Q: What surface of the target does the binder cover?

A: The target is the protein component of ribonuclease P from Clostridia. The 67-residue minibinder covers an exposed helix, the neighbouring strands and a positively charged loop. All structures and effects on binding here are computed estimates, not measurements.

Q: These are the starting sequences.

Target: MPDVAQGLVLMLPERIRLRKSKEFQRVYLDGKAFYGKFITLRVLSRGDLDDTRFGFAPSRKIRRAVDRNLVKRRYREICRKCYPFLKSGYDVVVNIKESAVTATFAELRDDFYGLLKRAGLFLTS

Binder: MKEEFKELAKEAVEKEDLELMMEVIAEWASDEGLDNDEAEAIAAKFKGLYKKDPLEALKSMLKELEQ

Predicted structure:
Amino acid sequence: MPDVAQGLVLMLPERIRLRKSKEFQRVYLDGKAFYGKFITLRVLSRGDLDDTRFGFAPSRKIRRAVDRNLVKRRYREICRKCYPFLKSGYDVVVNIKESAVTATFAELRDDFYGLLKRAGLFLTS
Amino acid sequence: MKEEFKELAKEAVEKEDLELMMEVIAEWASDEGLDNDEAEAIAAKFKGLYKKDPLEALKSMLKELEQ
């Protein structure tokens, strides 16, 4: 497979990433929060049909850059795996708690999926 | 209130950092054993004031957390 295509499959594409501080602030101010064991999920309906976008924000309590990058990478992978099953039209901020640094992949995944379900973001038949 | 939350809240006021204060509210609420509705009520009150007067909201929230 082409390296570019593999890179897109293994990482979140640029088009589904929240990038601008104003976009984050809008989610913080106008979104609804769902509180999990390892994350707080903040969800804002944009009211359109464009791709749902994710931003990953490690807690300021996670001091080491290697730890911050690790938890971001793990949550991006978890998100990538479930993304095809999610509704469009949302902006989502994932605040990652310090406790996530020492959690297992399965624990992080289950917490994330549970919050997405509570937020109603999964496509249903 | 744990001293760590007070220090982060003070930093949020000093730097006028909305995201840091929202992080502090969420983690403090969890540490206090508040359920989702209780945590959202506190956050909603803060966000309502923030939309009108950002610095006053941050200062007011710090004062609440210090009690």

How do they meet?

A: The binder's second and third helices lie against target Tyr28, Leu29 and Tyr35, while its first and second meet the loop carrying target Ser59, Arg60 and Lys61. Every mutation is in the binder, and each mutant is compared with the parent, the best design so far.

Q: Does the Asp17Met, Leu18Phe, Glu23Arg, Glu27Arg mutant enhance binding to the target?

A: No, predicted binding falls sharply, and no reliable pose emerges. In the parent, Asp17 and Glu27 form salt bridges with target Arg60 and Lys61, Glu23 hydrogen-bonds to that loop, and Leu18 touches target Gln25 and Leu29. Trading three acids for a methionine and two arginines probably repels the basic loop, though no single mutation can be blamed.

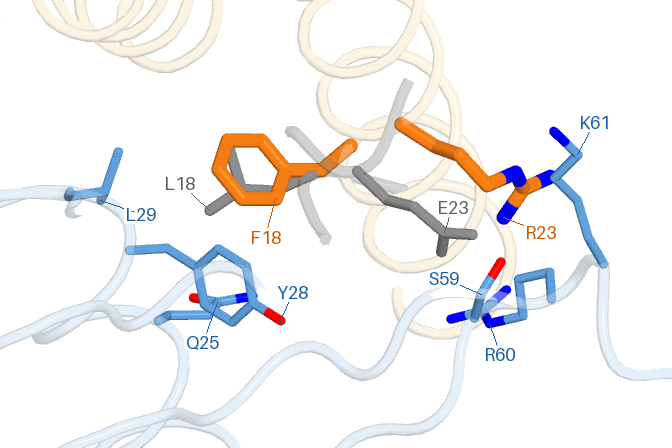
Glu23Arg and Leu18Phe, laid onto the parent's pose near target Leu29, Ser59 and Arg60, with old side chains gray, new ones orange and target residues blue. Throughout, dashed lines are the polar contacts of just the one model drawn; the text follows the consensus of the predictions, so the two can differ.

Q: Is Ala39Phe with Lys47Asn harmful or helpful to the complex?

A: Very harmful in the prediction, which finds no dependable placement. In the parent's third helix, Ala39 sits against target Tyr35, and Lys47 reaches across target Leu29 to the Gly31 backbone. Phenylalanine may be too bulky, or asparagine too short.

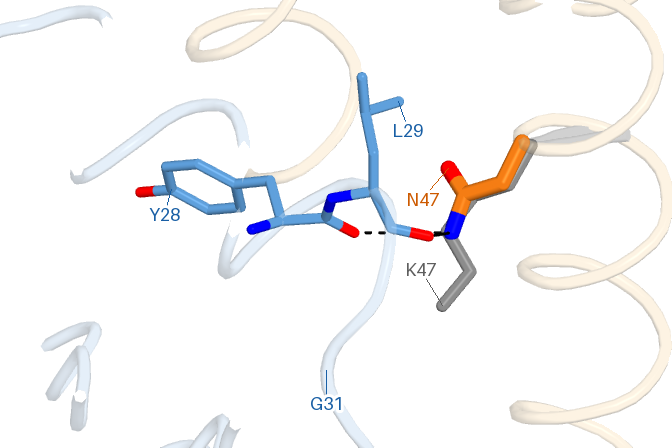
Lys47Asn beside target Tyr28, Leu29 and Gly31.

Q: How do Asn36Met and Lys47Leu affect recognition of the target?

A: Predicted recognition suffers badly, again without a trustworthy pose. Leucine cannot make the side-chain hydrogen bond that Lys47 gives to target Gly31, but replacing Asn36, which rests on target Tyr35, could also matter.

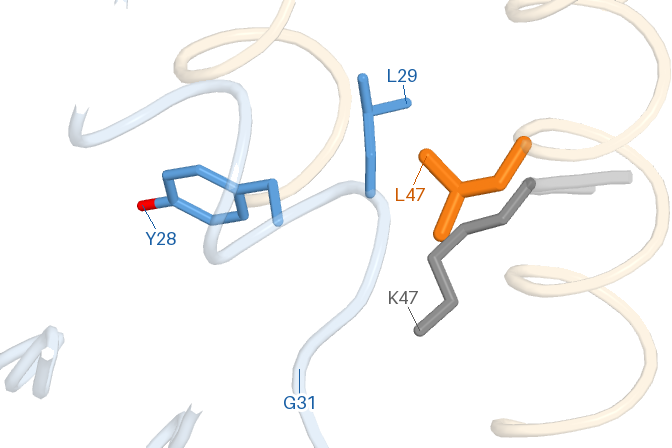
Lys47Leu near target Tyr28, Leu29 and Gly31.

Q: Does the Leu8Ser, Leu20Ile, Ala39Phe, Glu40Asp mutant gain or lose affinity?

A: It loses a great deal of predicted affinity, and its position is uncertain. The parent's Leu8 and Leu20 touch target Lys61 and Arg60. Its Glu40 hydrogen-bonds to target Tyr35 and the Ala33 backbone, which a shorter aspartate might not reach. Ala39Phe recurs, but is never seen alone.

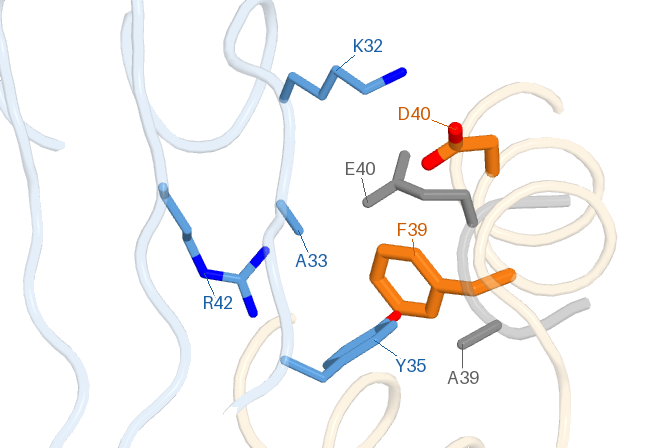
Glu40Asp and Ala39Phe near target Ala33, Tyr35 and Arg42.

Q: Do Phe5Tyr and Glu23Gln improve binding?

A: Yes, predicted binding improves greatly, and this becomes the parent. Phe5, in the first helix, only grazes target Lys61, whereas tyrosine lies against it and adds a hydrogen bond. Gln23 gives up the glutamate's bonds to the loop and touches target Asn95.

Salt bridges rearrange too: binder Glu4 switches from target Lys61 to Arg63, binder Asp31 picks up Lys61, and binder Asp17 loses Arg60. The new hydroxyl is a plausible contributor, but the mutations come together.

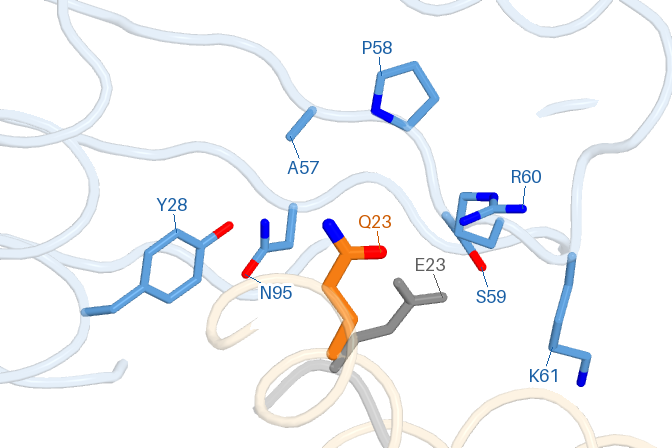
Glu23Gln among target Ser59, Arg60, Lys61 and Asn95.

Q: Does the Asn36His, Glu40Ala mutant strengthen binding?

A: No, it reduces modelled binding. His36 rests on target Tyr35 as the asparagine does, but Ala40 scarcely reaches that ring. Losing the glutamate's hydrogen bond to it is a likely cost.

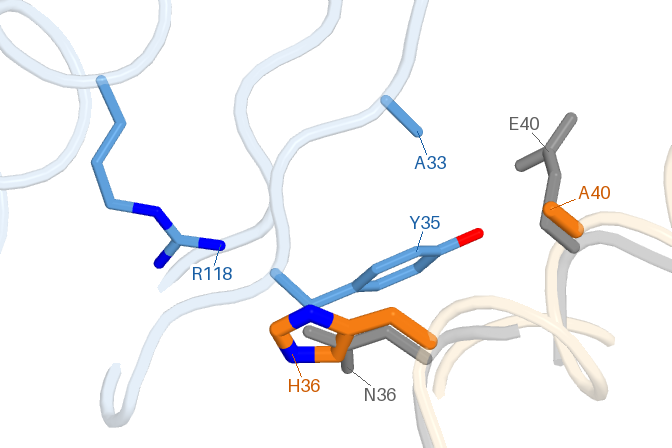
Asn36His and Glu40Ala near target Ala33, Tyr35 and Arg118.

Q: Do Leu18Thr and Glu27Leu help or harm the complex?

A: They are predicted to harm it severely, leaving no credible pose. Threonine offers less nonpolar surface to target Gln25 and Leu29, and leucine cannot replace the hydrogen bond from Glu27 to target Ser59. Both ends of the second helix's contact may weaken at once.

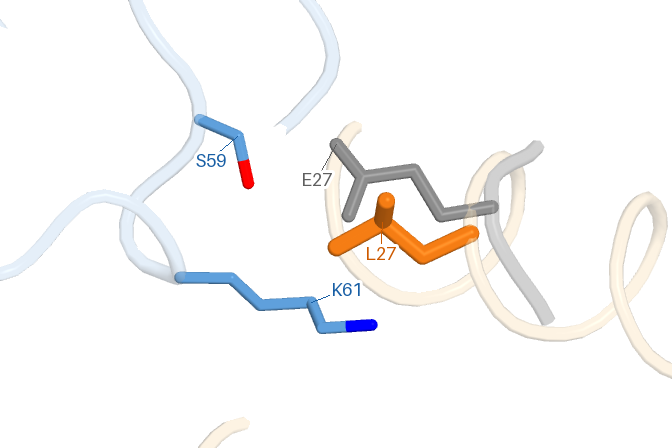
Glu27Leu, laid onto the parent's pose beside target Ser59 and Lys61.

Q: Could you help me understand how Asn36Asp and Lys47Arg affect recognition?

A: Predicted recognition looks essentially the same, so the parent stays. Asp36 keeps the contact with target Tyr35 and adds a salt bridge to target Arg118. Arg47, long and positive like lysine, still lies on target Leu29. An extra charge pair evidently need not bring a net gain.

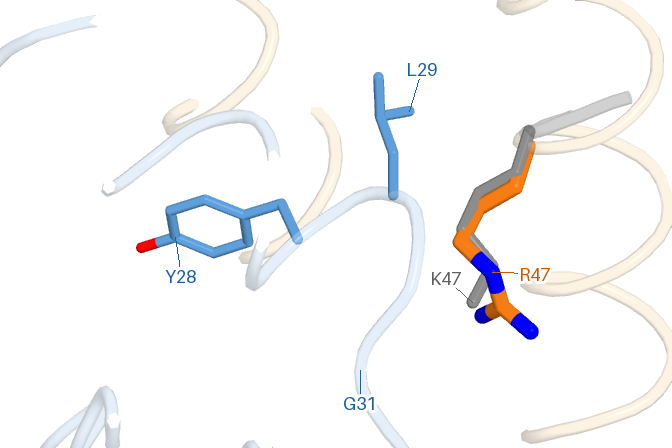
Lys47Arg beside target Tyr28, Leu29 and Gly31.

Q: Explain whether the Asp31Ala, Tyr50Met mutant gains or loses affinity.

A: Its computed affinity drops steeply. Ala31 loses the salt bridge to target Lys61. Met50 hardly meets target Leu29, which the tyrosine covers from the third helix, and binder Lys51 loses contact with that leucine too. Either the missing charge or the poorer packing could be responsible.

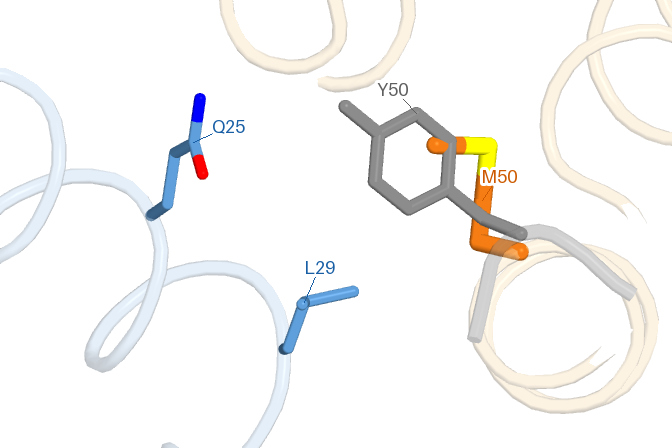
Tyr50Met near target Gln25 and Leu29.

Q: Do Glu4Val and Tyr50Thr improve binding?

A: No, they make predicted binding much worse. Val4 still touches target Lys61 but cannot pair with Arg63. Thr50 falls short of target Leu29, and binder Lys51 loses both Leu29 and its salt bridge to target Asp30. New hydrogen bonds to target Gln25 and Tyr28 apparently do not compensate.

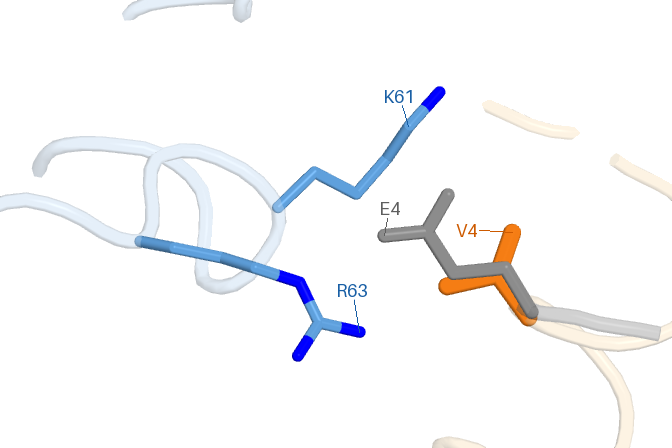
Glu4Val beside target Lys61 and Arg63.

Q: Does the Met22Phe, Ala43Glu mutant enhance binding?

A: Yes, it enhances predicted binding and becomes the parent. In the second helix, Phe22 keeps the methionine's packing against target Tyr28 and Arg42 and extends it to Leu29. Ala43, in the third, has no lasting contact, but glutamate forms a salt bridge with target Arg42 and a hydrogen bond with Tyr35, a bond that binder Glu40 gives up.

Binder Gln23 and Lys47 also bond to the backbones of target Arg60 and Gly31. Both mutations seem to fill out the centre of the interface, so they share the credit.

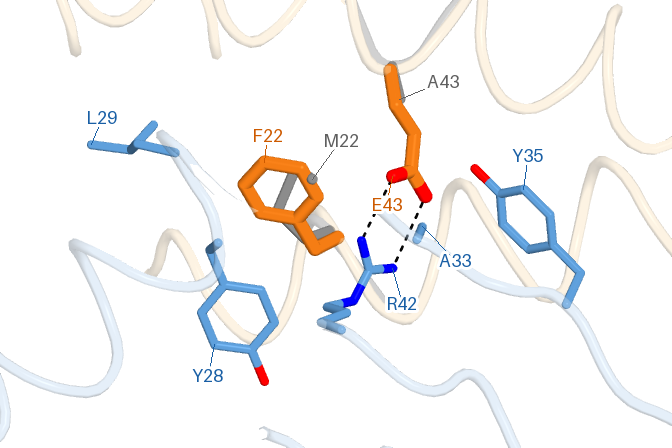
Met22Phe and Ala43Glu among target Tyr28, Leu29, Tyr35 and Arg42.

Q: Is Leu18Asp with Tyr50Glu harmful or helpful?

A: Strongly harmful, as modelled. Asp18 hydrogen-bonds to target Gln25 but loses the leucine's packing on Gln25 and Leu29, while Glu50 still touches Leu29. Placing two acids around a nonpolar side chain probably costs more than the hydrogen bond returns.

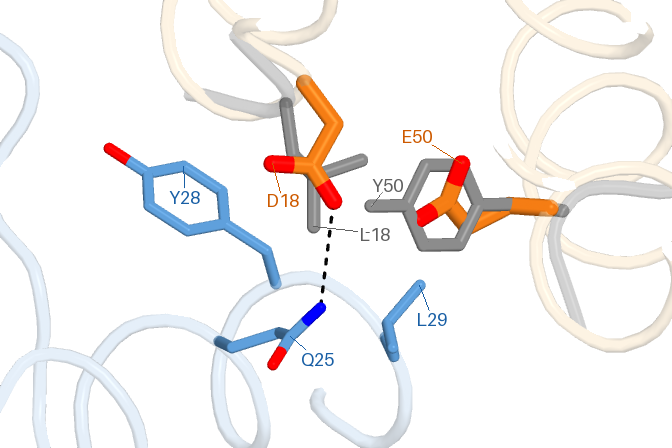
Leu18Asp and Tyr50Glu near target Gln25, Tyr28 and Leu29.

Q: What do Glu19Gln, Ser30Gln, Ala39Ile and Ala57Gly do to recognition?

A: Predicted recognition improves, and all four pass into the new parent. Ser30 barely reaches target Lys97, while the longer glutamine hydrogen-bonds to it and to the target's Gly36 backbone. Gln19 and Ile39 keep the contacts with target Tyr28 and Tyr35, and binder Lys51 gains a bond to the Leu29 backbone. Position 57, in the fourth helix, has no steady contact before or after. Gln30 offers the clearest explanation, though its share is not isolated.

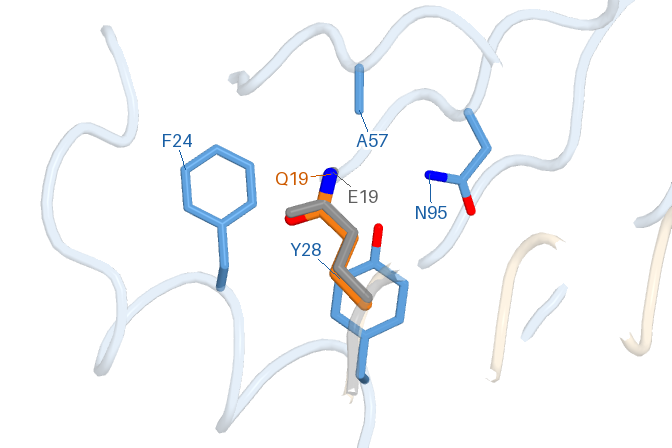
Glu19Gln near target Phe24, Tyr28 and Asn95.

Q: Does the Tyr5Ile, Gln19Val, Gln23Tyr, Gln30Trp mutant gain or lose affinity?

A: It is expected to lose heavily. Ile5 leaves target Lys61, and Trp30 drops the bonds to target Gly36 and Lys97. Tyr23 trades the glutamine's bonds to the target's Pro58 and Arg60 backbone for one to the Lys61 backbone. Val19 still touches target Tyr28. Although binder Glu27 gains a salt bridge to Lys61, this side of the target seems to prefer the parent's polar groups to added nonpolar surface.

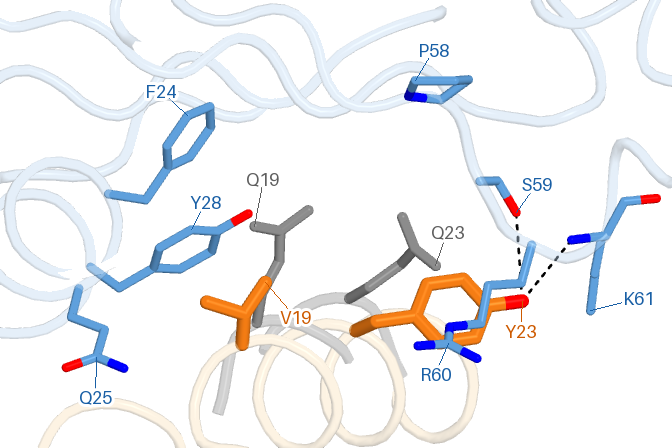
Gln23Tyr and Gln19Val near target Tyr28, Pro58, Ser59 and Arg60.

Q: Do Phe22Thr and Lys51Tyr improve binding?

A: No, they make predicted binding worse. Thr22 retains target Tyr28 but loses Leu29 and Arg42. Tyr51 replaces the salt bridge to target Asp30 with a hydrogen bond and loses the lysine's hold on Leu29. Binder Gln23 also shifts away from target Ser59 and Arg60. Thinner coverage of Leu29 may be part of the cost.

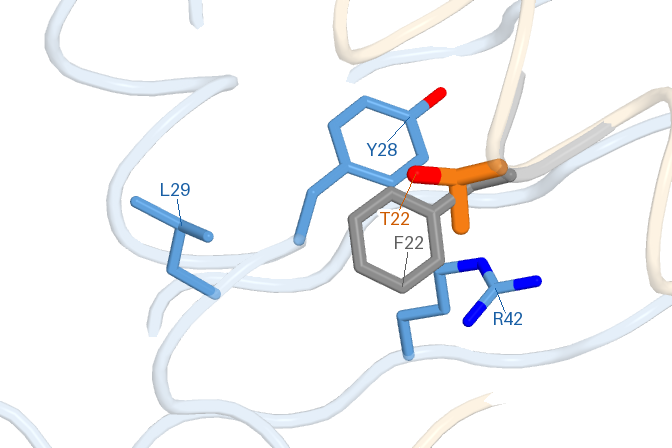
Phe22Thr beside target Tyr28, Leu29 and Arg42.

Q: Does the Leu18Glu, Glu43Ala mutant enhance binding?

A: No, it greatly reduces computed binding. Glu18 hydrogen-bonds to target Gln25 but abandons Leu29, much as aspartate does. Ala43 loses the bonds to target Tyr35 and Arg42, and binder Phe22 slips off Arg42 as well. Both the nonpolar patch and the central charge pair appear to suffer.

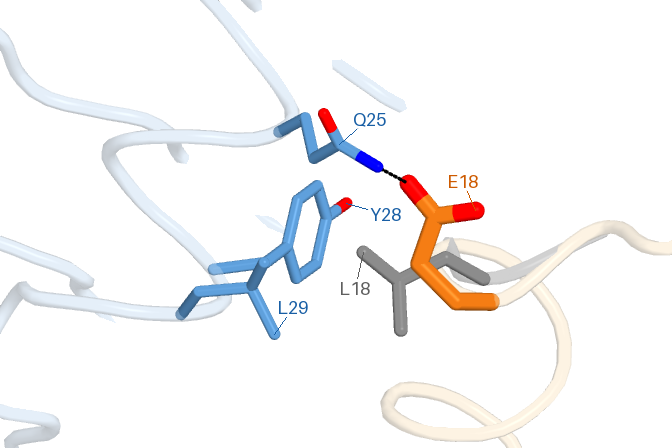
Leu18Glu near target Gln25, Tyr28 and Leu29.

Q: Are Asn36Tyr and Glu43Gln harmful or helpful?

A: Very harmful, by prediction. Tyr36 stays on target Tyr35 and adds a bond to the Ala33 backbone, but Gln43 only brushes Tyr35 and Arg42. Binder Glu40 regains its bond to Tyr35 while losing a salt bridge to target Lys32. Glutamine is about the size of glutamate, which suggests that charge matters at 43, although Tyr36 may contribute.

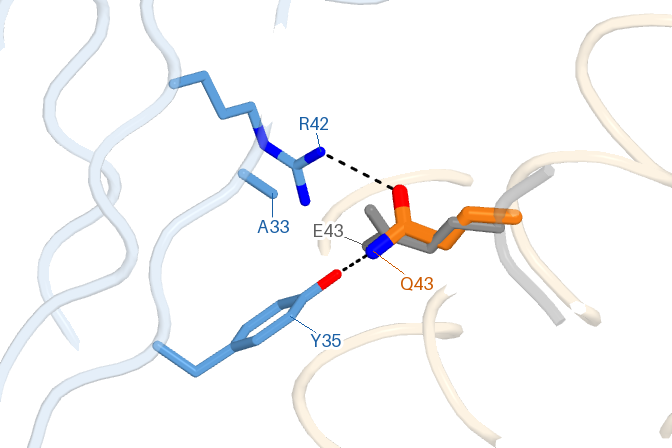
Glu43Gln beside target Ala33, Tyr35 and Arg42.

Q: Which design is best overall?

A: The one carrying Phe5Tyr, Glu19Gln, Met22Phe, Glu23Gln, Ser30Gln, Ala39Ile, Ala43Glu and Ala57Gly. It is predicted to bind far better than the starting design, with a confidently modelled interface.

Its sequence: MKEEYKELAKEAVEKEDLQLMFQVIAEWAQDEGLDNDEIEAIEAKFKGLYKKDPLEGLKSMLKELEQ

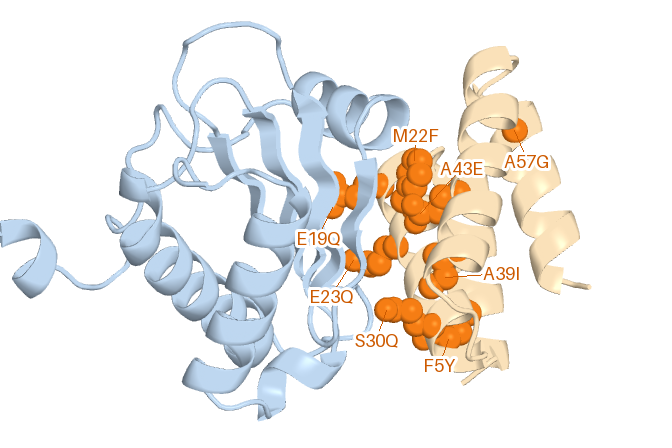
The whole final complex, with the target pale blue, the binder pale orange and side chains that differ from the start as orange spheres.

Q: What does this target want from a binder?

A: The predictions favor close packing around target Tyr28 and Leu29, supplied by binder Leu18, Phe22 and Tyr50, with long basic side chains at 47 and 51 reaching across Leu29. At target Tyr35 and Arg42 they favor glutamate at 43, with alanine or isoleucine at 39.

Along the basic loop they favor acids and hydrogen-bonding groups: binder Glu4 at target Arg63, Tyr5 at Lys61, Gln23 at the backbone and Glu27 at Ser59. Binder Gln30 extends that polar contact to target Gly36 and Lys97.

Since the mutations all come in groups, each preference is an inference. The predictions argue against arginines facing the basic loop, phenylalanine at 39, acids at 18, smaller side chains at 22 or 50, and removing the charge at 43.